Side-chain substitutions in a minibinder against SdpR

The target is the transcriptional repressor SdpR from Coriobacteriales.

Target sequence: MVGDGFKALSDPTRRRILELLGERDMTAGEIGEHFLQNKATLSHHLEVLREAGLVEAERRGRNVLYRLDTTVLQGLISWFLGLTETEASDEG

Starting binder sequence: SARRLLYLAKRFEAALESLLAGNPSGETIEYADYFLWVVFVLIKHDKSENERRGGDPEIAATVEESKAVLRRSRRLFEMIRAKKAASA

Backbone model:
Amino acid sequence: MVGDGFKALSDPTRRRILELLGERDMTAGEIGEHFLQNKATLSHHLEVLREAGLVEAERRGRNVLYRLDTTVLQGLISWFLGLTETEASDEG
Amino acid sequence: SARRLLYLAKRFEAALESLLAGNPSGETIEYADYFLWVVFVLIKHDKSENERRGGDPEIAATVEESKAVLRRSRRLFEMIRAKKAASA
Repeated sequence: MVGDGFKALSDPTRRRILELLGERDMTAGEIGEHFLQNKATLSHHLEVLREAGLVEAERRGRNVLYRLDTTVLQGLISWFLGLTETEASDEG
Repeated sequence: SARRLLYLAKRFEAALESLLAGNPSGETIEYADYFLWVVFVLIKHDKSENERRGGDPEIAATVEESKAVLRRSRRLFEMIRAKKAASA
């Protein structure tokens, strides 16, 4: 199946984090206000997203600001477009 | 950029039209649902970025066009699901 981008997106909490960051850049604290999970769990999700290239982290004073990086998401769309061309032509 | 996303959204819509005419696997249909969500997130991001940068009306119009493409794509996806369910 599709590579590491889908693994990072398999978790519903991580998907909701990306939806929030689609609306605006946020600190980890601001993101955490939307979830009941503890700080260690949230930090793990953010690290998984950062390692997958889905978010960027920028230090702003004593806070770290997270922002959406769209490159991997656009690449996943391109992969899907290739898949649909093959499957639409091949199945009876 | 907003124009690039519109291009990708239109290609995605065309891909859904092809899937509707064909017989896509359930796995491919699940991926299509996923990518509707991806397109939604990207459109939201382009809108937010444009507003943060002062609200270029040409970019805002492109974002609205992408939203229209997404609405059509959601309708296509529902037709794909209905066709698949009828053949099950």

Every structure and binding effect described here, however believable, is computed rather than measured.

1. What happens on changing the binder's asparagine 23 to tryptophan? Asn23 sits in a loop and has no lasting contact with the target. Predicted binding is essentially unchanged, so the starting sequence remains the best design so far. Trp23 finds no steady partner either, which probably explains why so much added bulk matters so little.

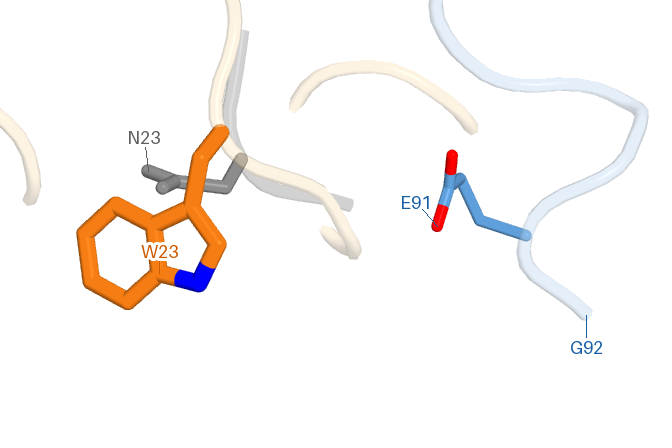
Asparagine 23 to tryptophan, with the old side chain in gray, the new one in orange, and target residues Glu91 and Gly92 in blue. In every panel, a dashed line is a polar contact in that particular model; a bond that most other predictions lack is treated as absent in the text.

2. What does phenylalanine 35 to leucine do in the binder's second helix? Phe35 lies against a hydrophobic patch formed by the target's Phe6, Leu76, Ile77, Trp79 and Phe80. Predicted affinity is far higher, and this candidate becomes the best design so far. Leu35 touches the same patch except for Trp79. Binder Thr28 now reaches target Phe80, while some contacts farther along the helix drop away. A smaller, branched side chain may fit this patch more comfortably than a rigid ring.

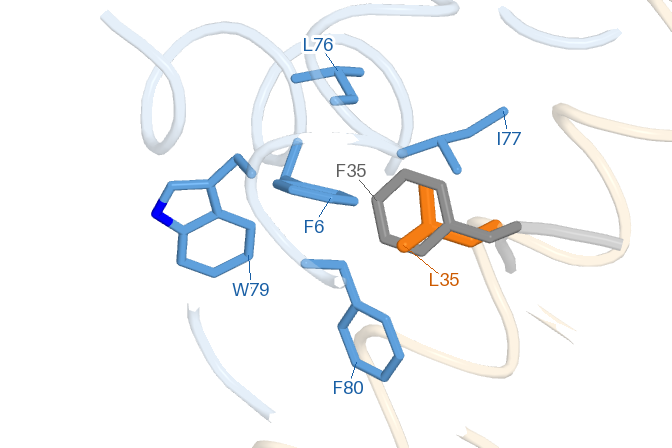
Phenylalanine 35 to leucine, shown with the target's Phe6, Leu76, Ile77, Trp79 and Phe80.

3. How does serine 48 to alanine fare? In the Leu35 design, Ser48 rests against the target's Glu23 from the far end of the second helix. Predicted affinity stays about level, and serine is kept. Ala48 touches the same glutamate, suggesting that the hydroxyl adds little here.

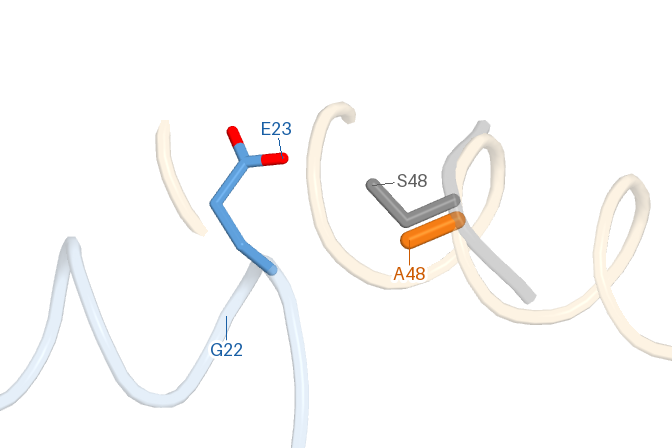
Serine 48 to alanine, beside target residues Gly22 and Glu23.

4. What follows from changing tyrosine 34 to phenylalanine? This second-helix residue meets the target's Phe6, Leu9 and Ser10. There is no clear predicted gain or loss, so Tyr34 stays. The new ring keeps target Phe6 and Leu9 and trades Ser10 for Arg15 and Leu76, while binder Arg11 loses its salt bridge to target Glu85. These and other small shifts may roughly cancel.

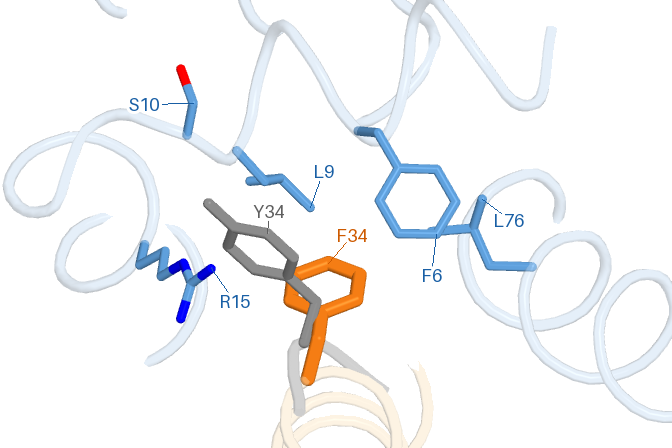
Tyrosine 34 to phenylalanine, with the target's Phe6, Leu9, Ser10, Arg15 and Leu76.

5. What is the effect of leucine 42 to lysine? From the second helix, Leu42 leans on the target's Thr70 and Leu73. The substitution is predicted to weaken binding and is dropped. Lys42 keeps target Thr70 and forms a hydrogen bond to Gln74, but leaves Leu73. Binder Trp37 also loses its hydrogen bond to target Glu19, which now pairs with binder Lys44. The new polar contacts apparently do not make up for leucine's hydrophobic fit.

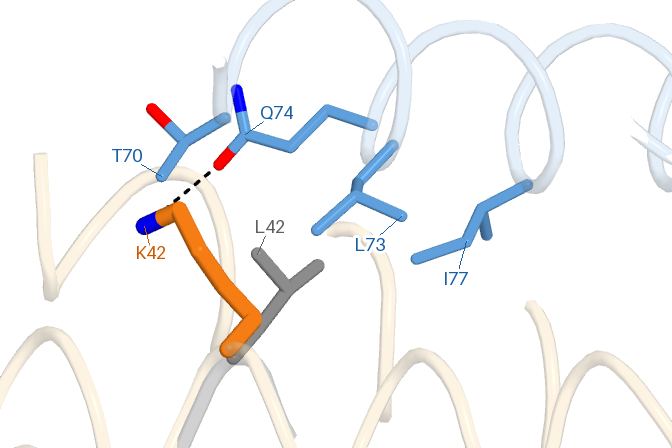
Leucine 42 to lysine, among target residues Thr70, Leu73, Gln74 and Ile77.

6. What about leucine 42 to histidine? The starting point is again leucine against the target's Thr70 and Leu73. Predicted affinity is lower, and Leu42 is retained. His42 keeps both partners and adds target Leu68, but among the shifts elsewhere, binder Leu35 loses target Ile77 and binder Trp37 loses target Leu9. A flat, polar ring may suit this spot poorly and unsettle the neighboring packing.

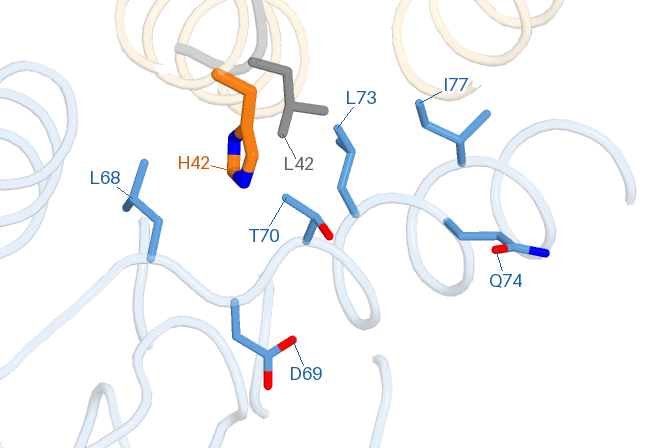
Leucine 42 to histidine, with target residues including Leu68, Thr70 and Leu73.

7. How does the design respond to leucine 35 to tyrosine? Leu35 sits among the target's Phe6, Leu76, Ile77 and Phe80. The result is a large predicted loss, so leucine stays. Tyr35 touches the same residues and even adds a hydrogen bond to the backbone of target Leu76, while binder Thr28 loses target Phe80. That Thr28 contact is also absent with Phe35, hinting that a ring here alters how the helix sits.

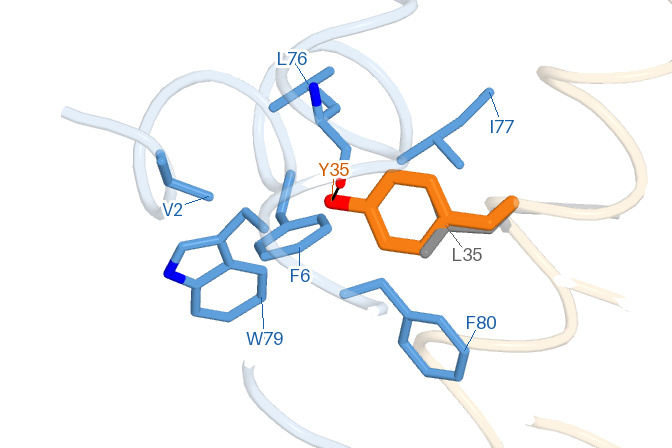
Leucine 35 to tyrosine, with target residues including Phe6, Leu76, Ile77 and Phe80.

8. Where does leucine 42 to phenylalanine lead? The substitution puts an aromatic ring where leucine contacts the target's Thr70 and Leu73. Predicted binding is sharply reduced, and the candidate is set aside. Phe42 holds those contacts and adds target Leu68 and Asp69, while binder Trp37 loses target Leu9 and its hydrogen bond to target Glu19. Taken with lysine and histidine, this suggests that leucine's size and shape matter as well as its hydrophobicity.

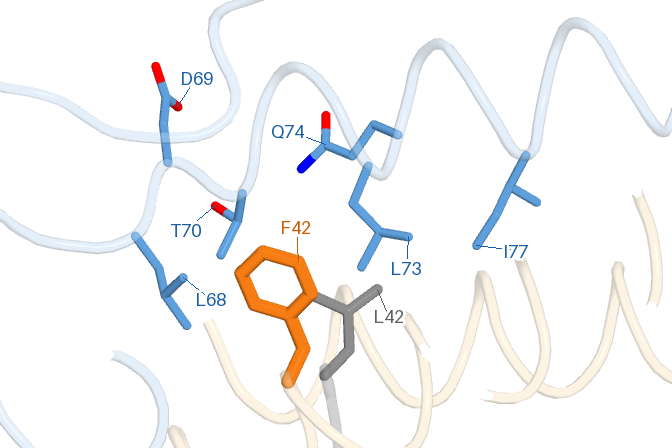
Leucine 42 to phenylalanine, with target residues including Leu68, Asp69, Thr70 and Leu73.

9. What comes of changing tryptophan 37 to valine? Trp37, on the second helix, spreads over the target's Leu9, Arg15, Leu18 and Glu19, and forms a hydrogen bond to that glutamate. Predicted binding is improved, and Val37 joins Leu35 in the best design so far. Valine touches only target Arg15, but its neighbors fill in: binder Tyr34, Val38 and Phe40 gain target Arg15, Leu9 and Glu19, respectively. Although some other contacts are lost, removing the bulky indole may let this stretch of helix settle more easily against the target.

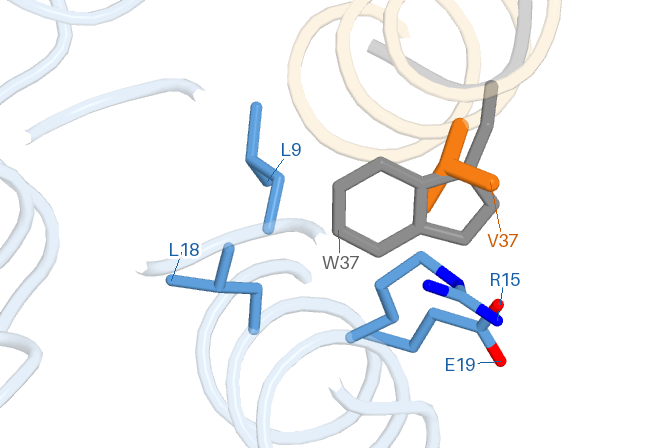
Tryptophan 37 to valine, shown with the target's Leu9, Arg15, Leu18 and Glu19.

10. What does lysine 44 to threonine bring? In the updated design, Lys44 on the second helix touches the target's Gly22 and Glu23 and donates a hydrogen bond to the backbone of target Glu19. Predicted affinity is about the same, so lysine remains. Thr44 lacks the hydrogen bond but keeps the other contacts, and binder Ser48 comes to lie against target Glu23. The lost bond seems to be minor or easily offset.

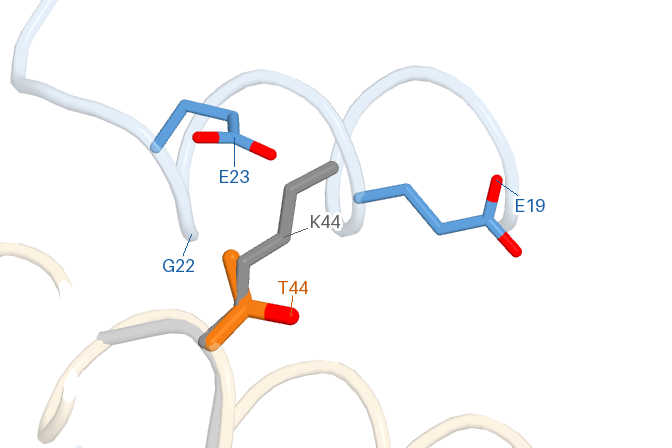
Lysine 44 to threonine, beside target residues Glu19, Gly22 and Glu23.

11. How does arginine 4 to glutamine play out in the binder's first helix? Arg4 makes a hydrogen bond to the target's Gln74. Predicted binding is effectively unchanged, and the substitution is not carried forward. The shorter Gln4 only grazes that residue, so the original bond probably contributes little, as is common when water can satisfy the same polar groups.

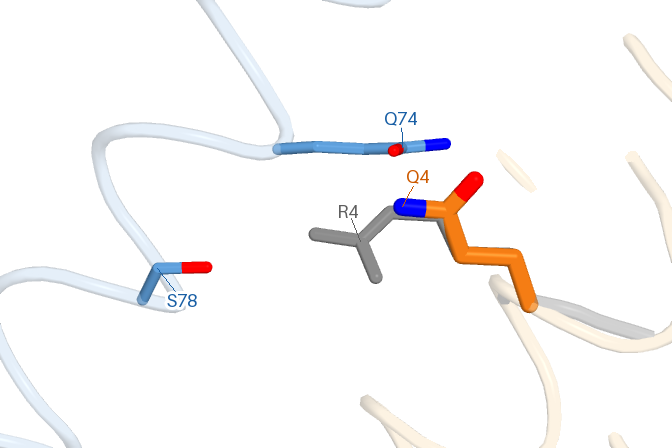
Arginine 4 to glutamine, with the target's Gln74 and Ser78.

12. What happens with leucine 35 to arginine? Leu35 still occupies the patch made by the target's Phe6, Leu76, Ile77 and Phe80. Predicted affinity is far lower, and leucine is kept. The modelled placement is too uncertain for any new contacts to be described. A likely cause is the cost of pushing a long, charged side chain into a nonpolar surface.

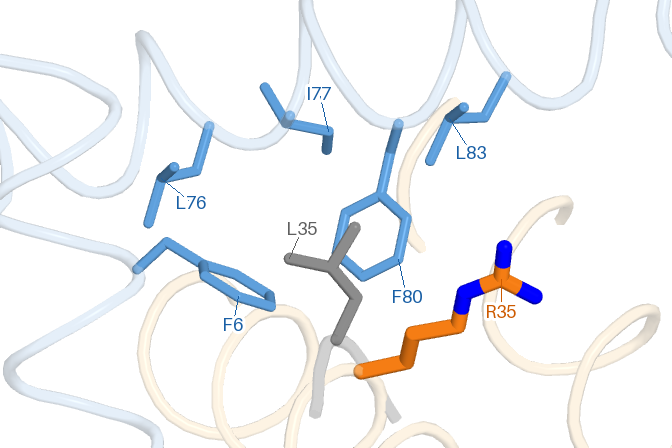
Leucine 35 to arginine, with target residues Phe6, Leu76, Ile77, Phe80 and Leu83.

13. What is the result of tyrosine 31 to phenylalanine? A helical turn before Leu35, binder Tyr31 meets the target's aromatic Phe6, Trp79 and Phe80. Predicted affinity holds roughly steady, and Tyr31 stays. Phe31 has the same partners, which suggests that the ring does the packing and the hydroxyl is optional.

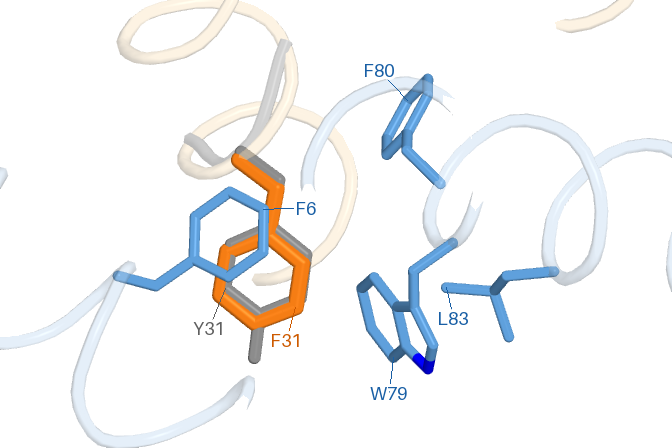
Tyrosine 31 to phenylalanine, among the target's Phe6, Trp79, Phe80 and Leu83.

14. How does arginine 11 to methionine compare? On the first helix, Arg11 lies along the target's Leu81 and forms a salt bridge with its Glu85. The predicted effect is about neutral, leaving the best design so far as it is. Met11 keeps the leucine contact without the salt bridge, and binder Leu19 regains target Thr84. Nonpolar contact may serve about as well as the charge pair.

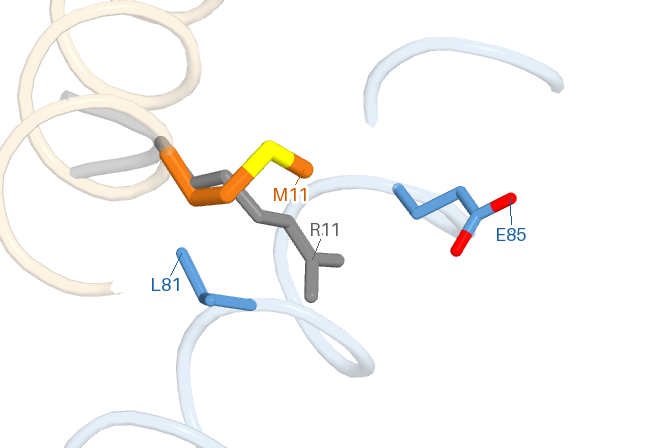
Arginine 11 to methionine, beside target residues Leu81 and Glu85.

15. What does tyrosine 34 to glycine do? With Val37 in place, binder Tyr34 touches the target's Leu9, Ser10 and Arg15. Predicted binding is much the same, and tyrosine is retained. Gly34 only brushes target Leu9 and Arg15, but binder Asp33 forms a salt bridge with that arginine. This pairing may compensate for the missing ring and for glycine's usual cost in a helix.

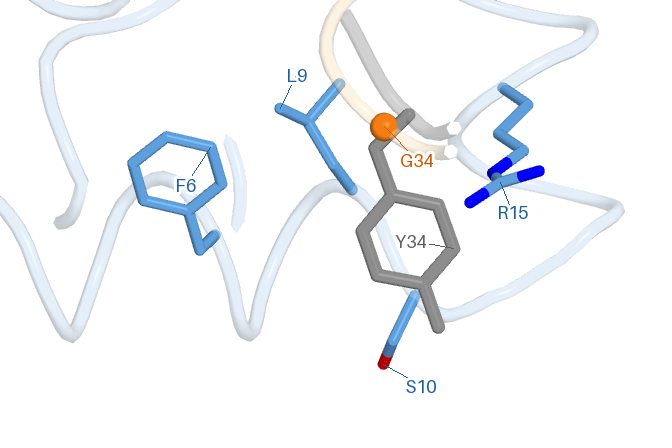
Tyrosine 34 to glycine, with the target's Phe6, Leu9, Ser10 and Arg15.

16. How does leucine 35 to tyrosine behave now that the binder carries Val37? Leu35 contacts the target's Phe6, Leu76, Ile77 and Phe80, as before. The substitution is predicted to weaken binding, so Leu35 remains. Tyr35 misses target Ile77, binder Thr28 loses target Phe80, and binder Tyr31 loses target Trp79. In both backgrounds, the larger ring appears to disturb the fit around it.

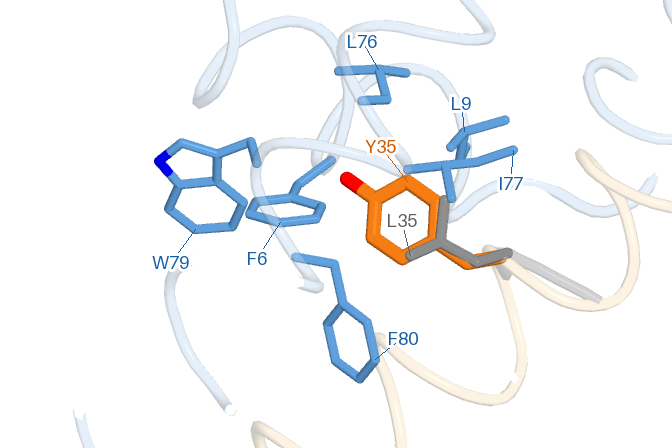
Leucine 35 to tyrosine, with target residues including Phe6, Leu76, Ile77, Trp79 and Phe80.

The best design overall is candidate 9, which combines phenylalanine 35 to leucine with tryptophan 37 to valine. Its predicted affinity is far higher than that of the starting binder, and its interface is modelled with confidence.

Final binder sequence: SARRLLYLAKRFEAALESLLAGNPSGETIEYADYLLVVVFVLIKHDKSENERRGGDPEIAATVEESKAVLRRSRRLFEMIRAKKAASA

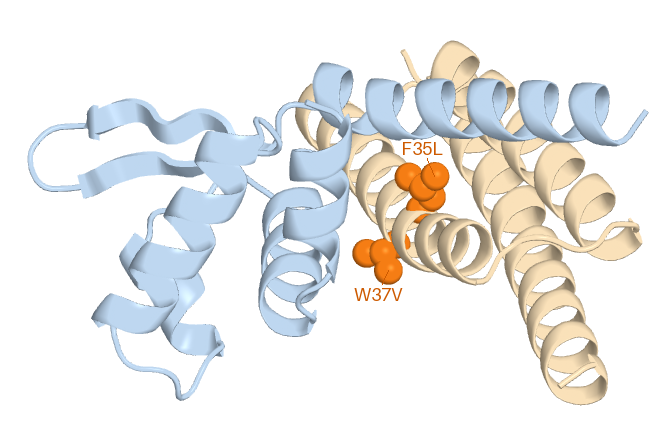
The whole final complex, with the target in pale blue, the binder in pale orange, and the substituted Leu35 and Val37 as orange spheres.

So what does SdpR want from a binder? The predictions favor a helix that lays modestly sized aliphatic side chains along the target's hydrophobic surface. At binder position 35, facing target Phe6, Leu76, Ile77 and Phe80, they prefer leucine to phenylalanine, tyrosine or arginine. At position 42, facing target Thr70 and Leu73, they prefer leucine to lysine, histidine or phenylalanine. At position 37, beside target Arg15, valine is favored over tryptophan. Binder Val38 and Val41 extend this hydrophobic stripe, though no candidate tests them.

Around that core, the predictions are more permissive. Either tyrosine or phenylalanine serves at binder position 31 against the target's aromatic cluster, and position 34 accepts phenylalanine or even glycine. The individual substitutions at positions 4, 11, 23, 44 and 48 leave predicted binding about where it is, even when they remove a hydrogen bond or salt bridge.

The things to avoid, on these predictions, are rings and positive charges at binder positions 35 and 42, and a bulky tryptophan at 37. A side chain can touch more of this target, or add a hydrogen bond, and still lower predicted affinity. The favored ones are compact and nonpolar, probably because they leave their neighbors room to pack.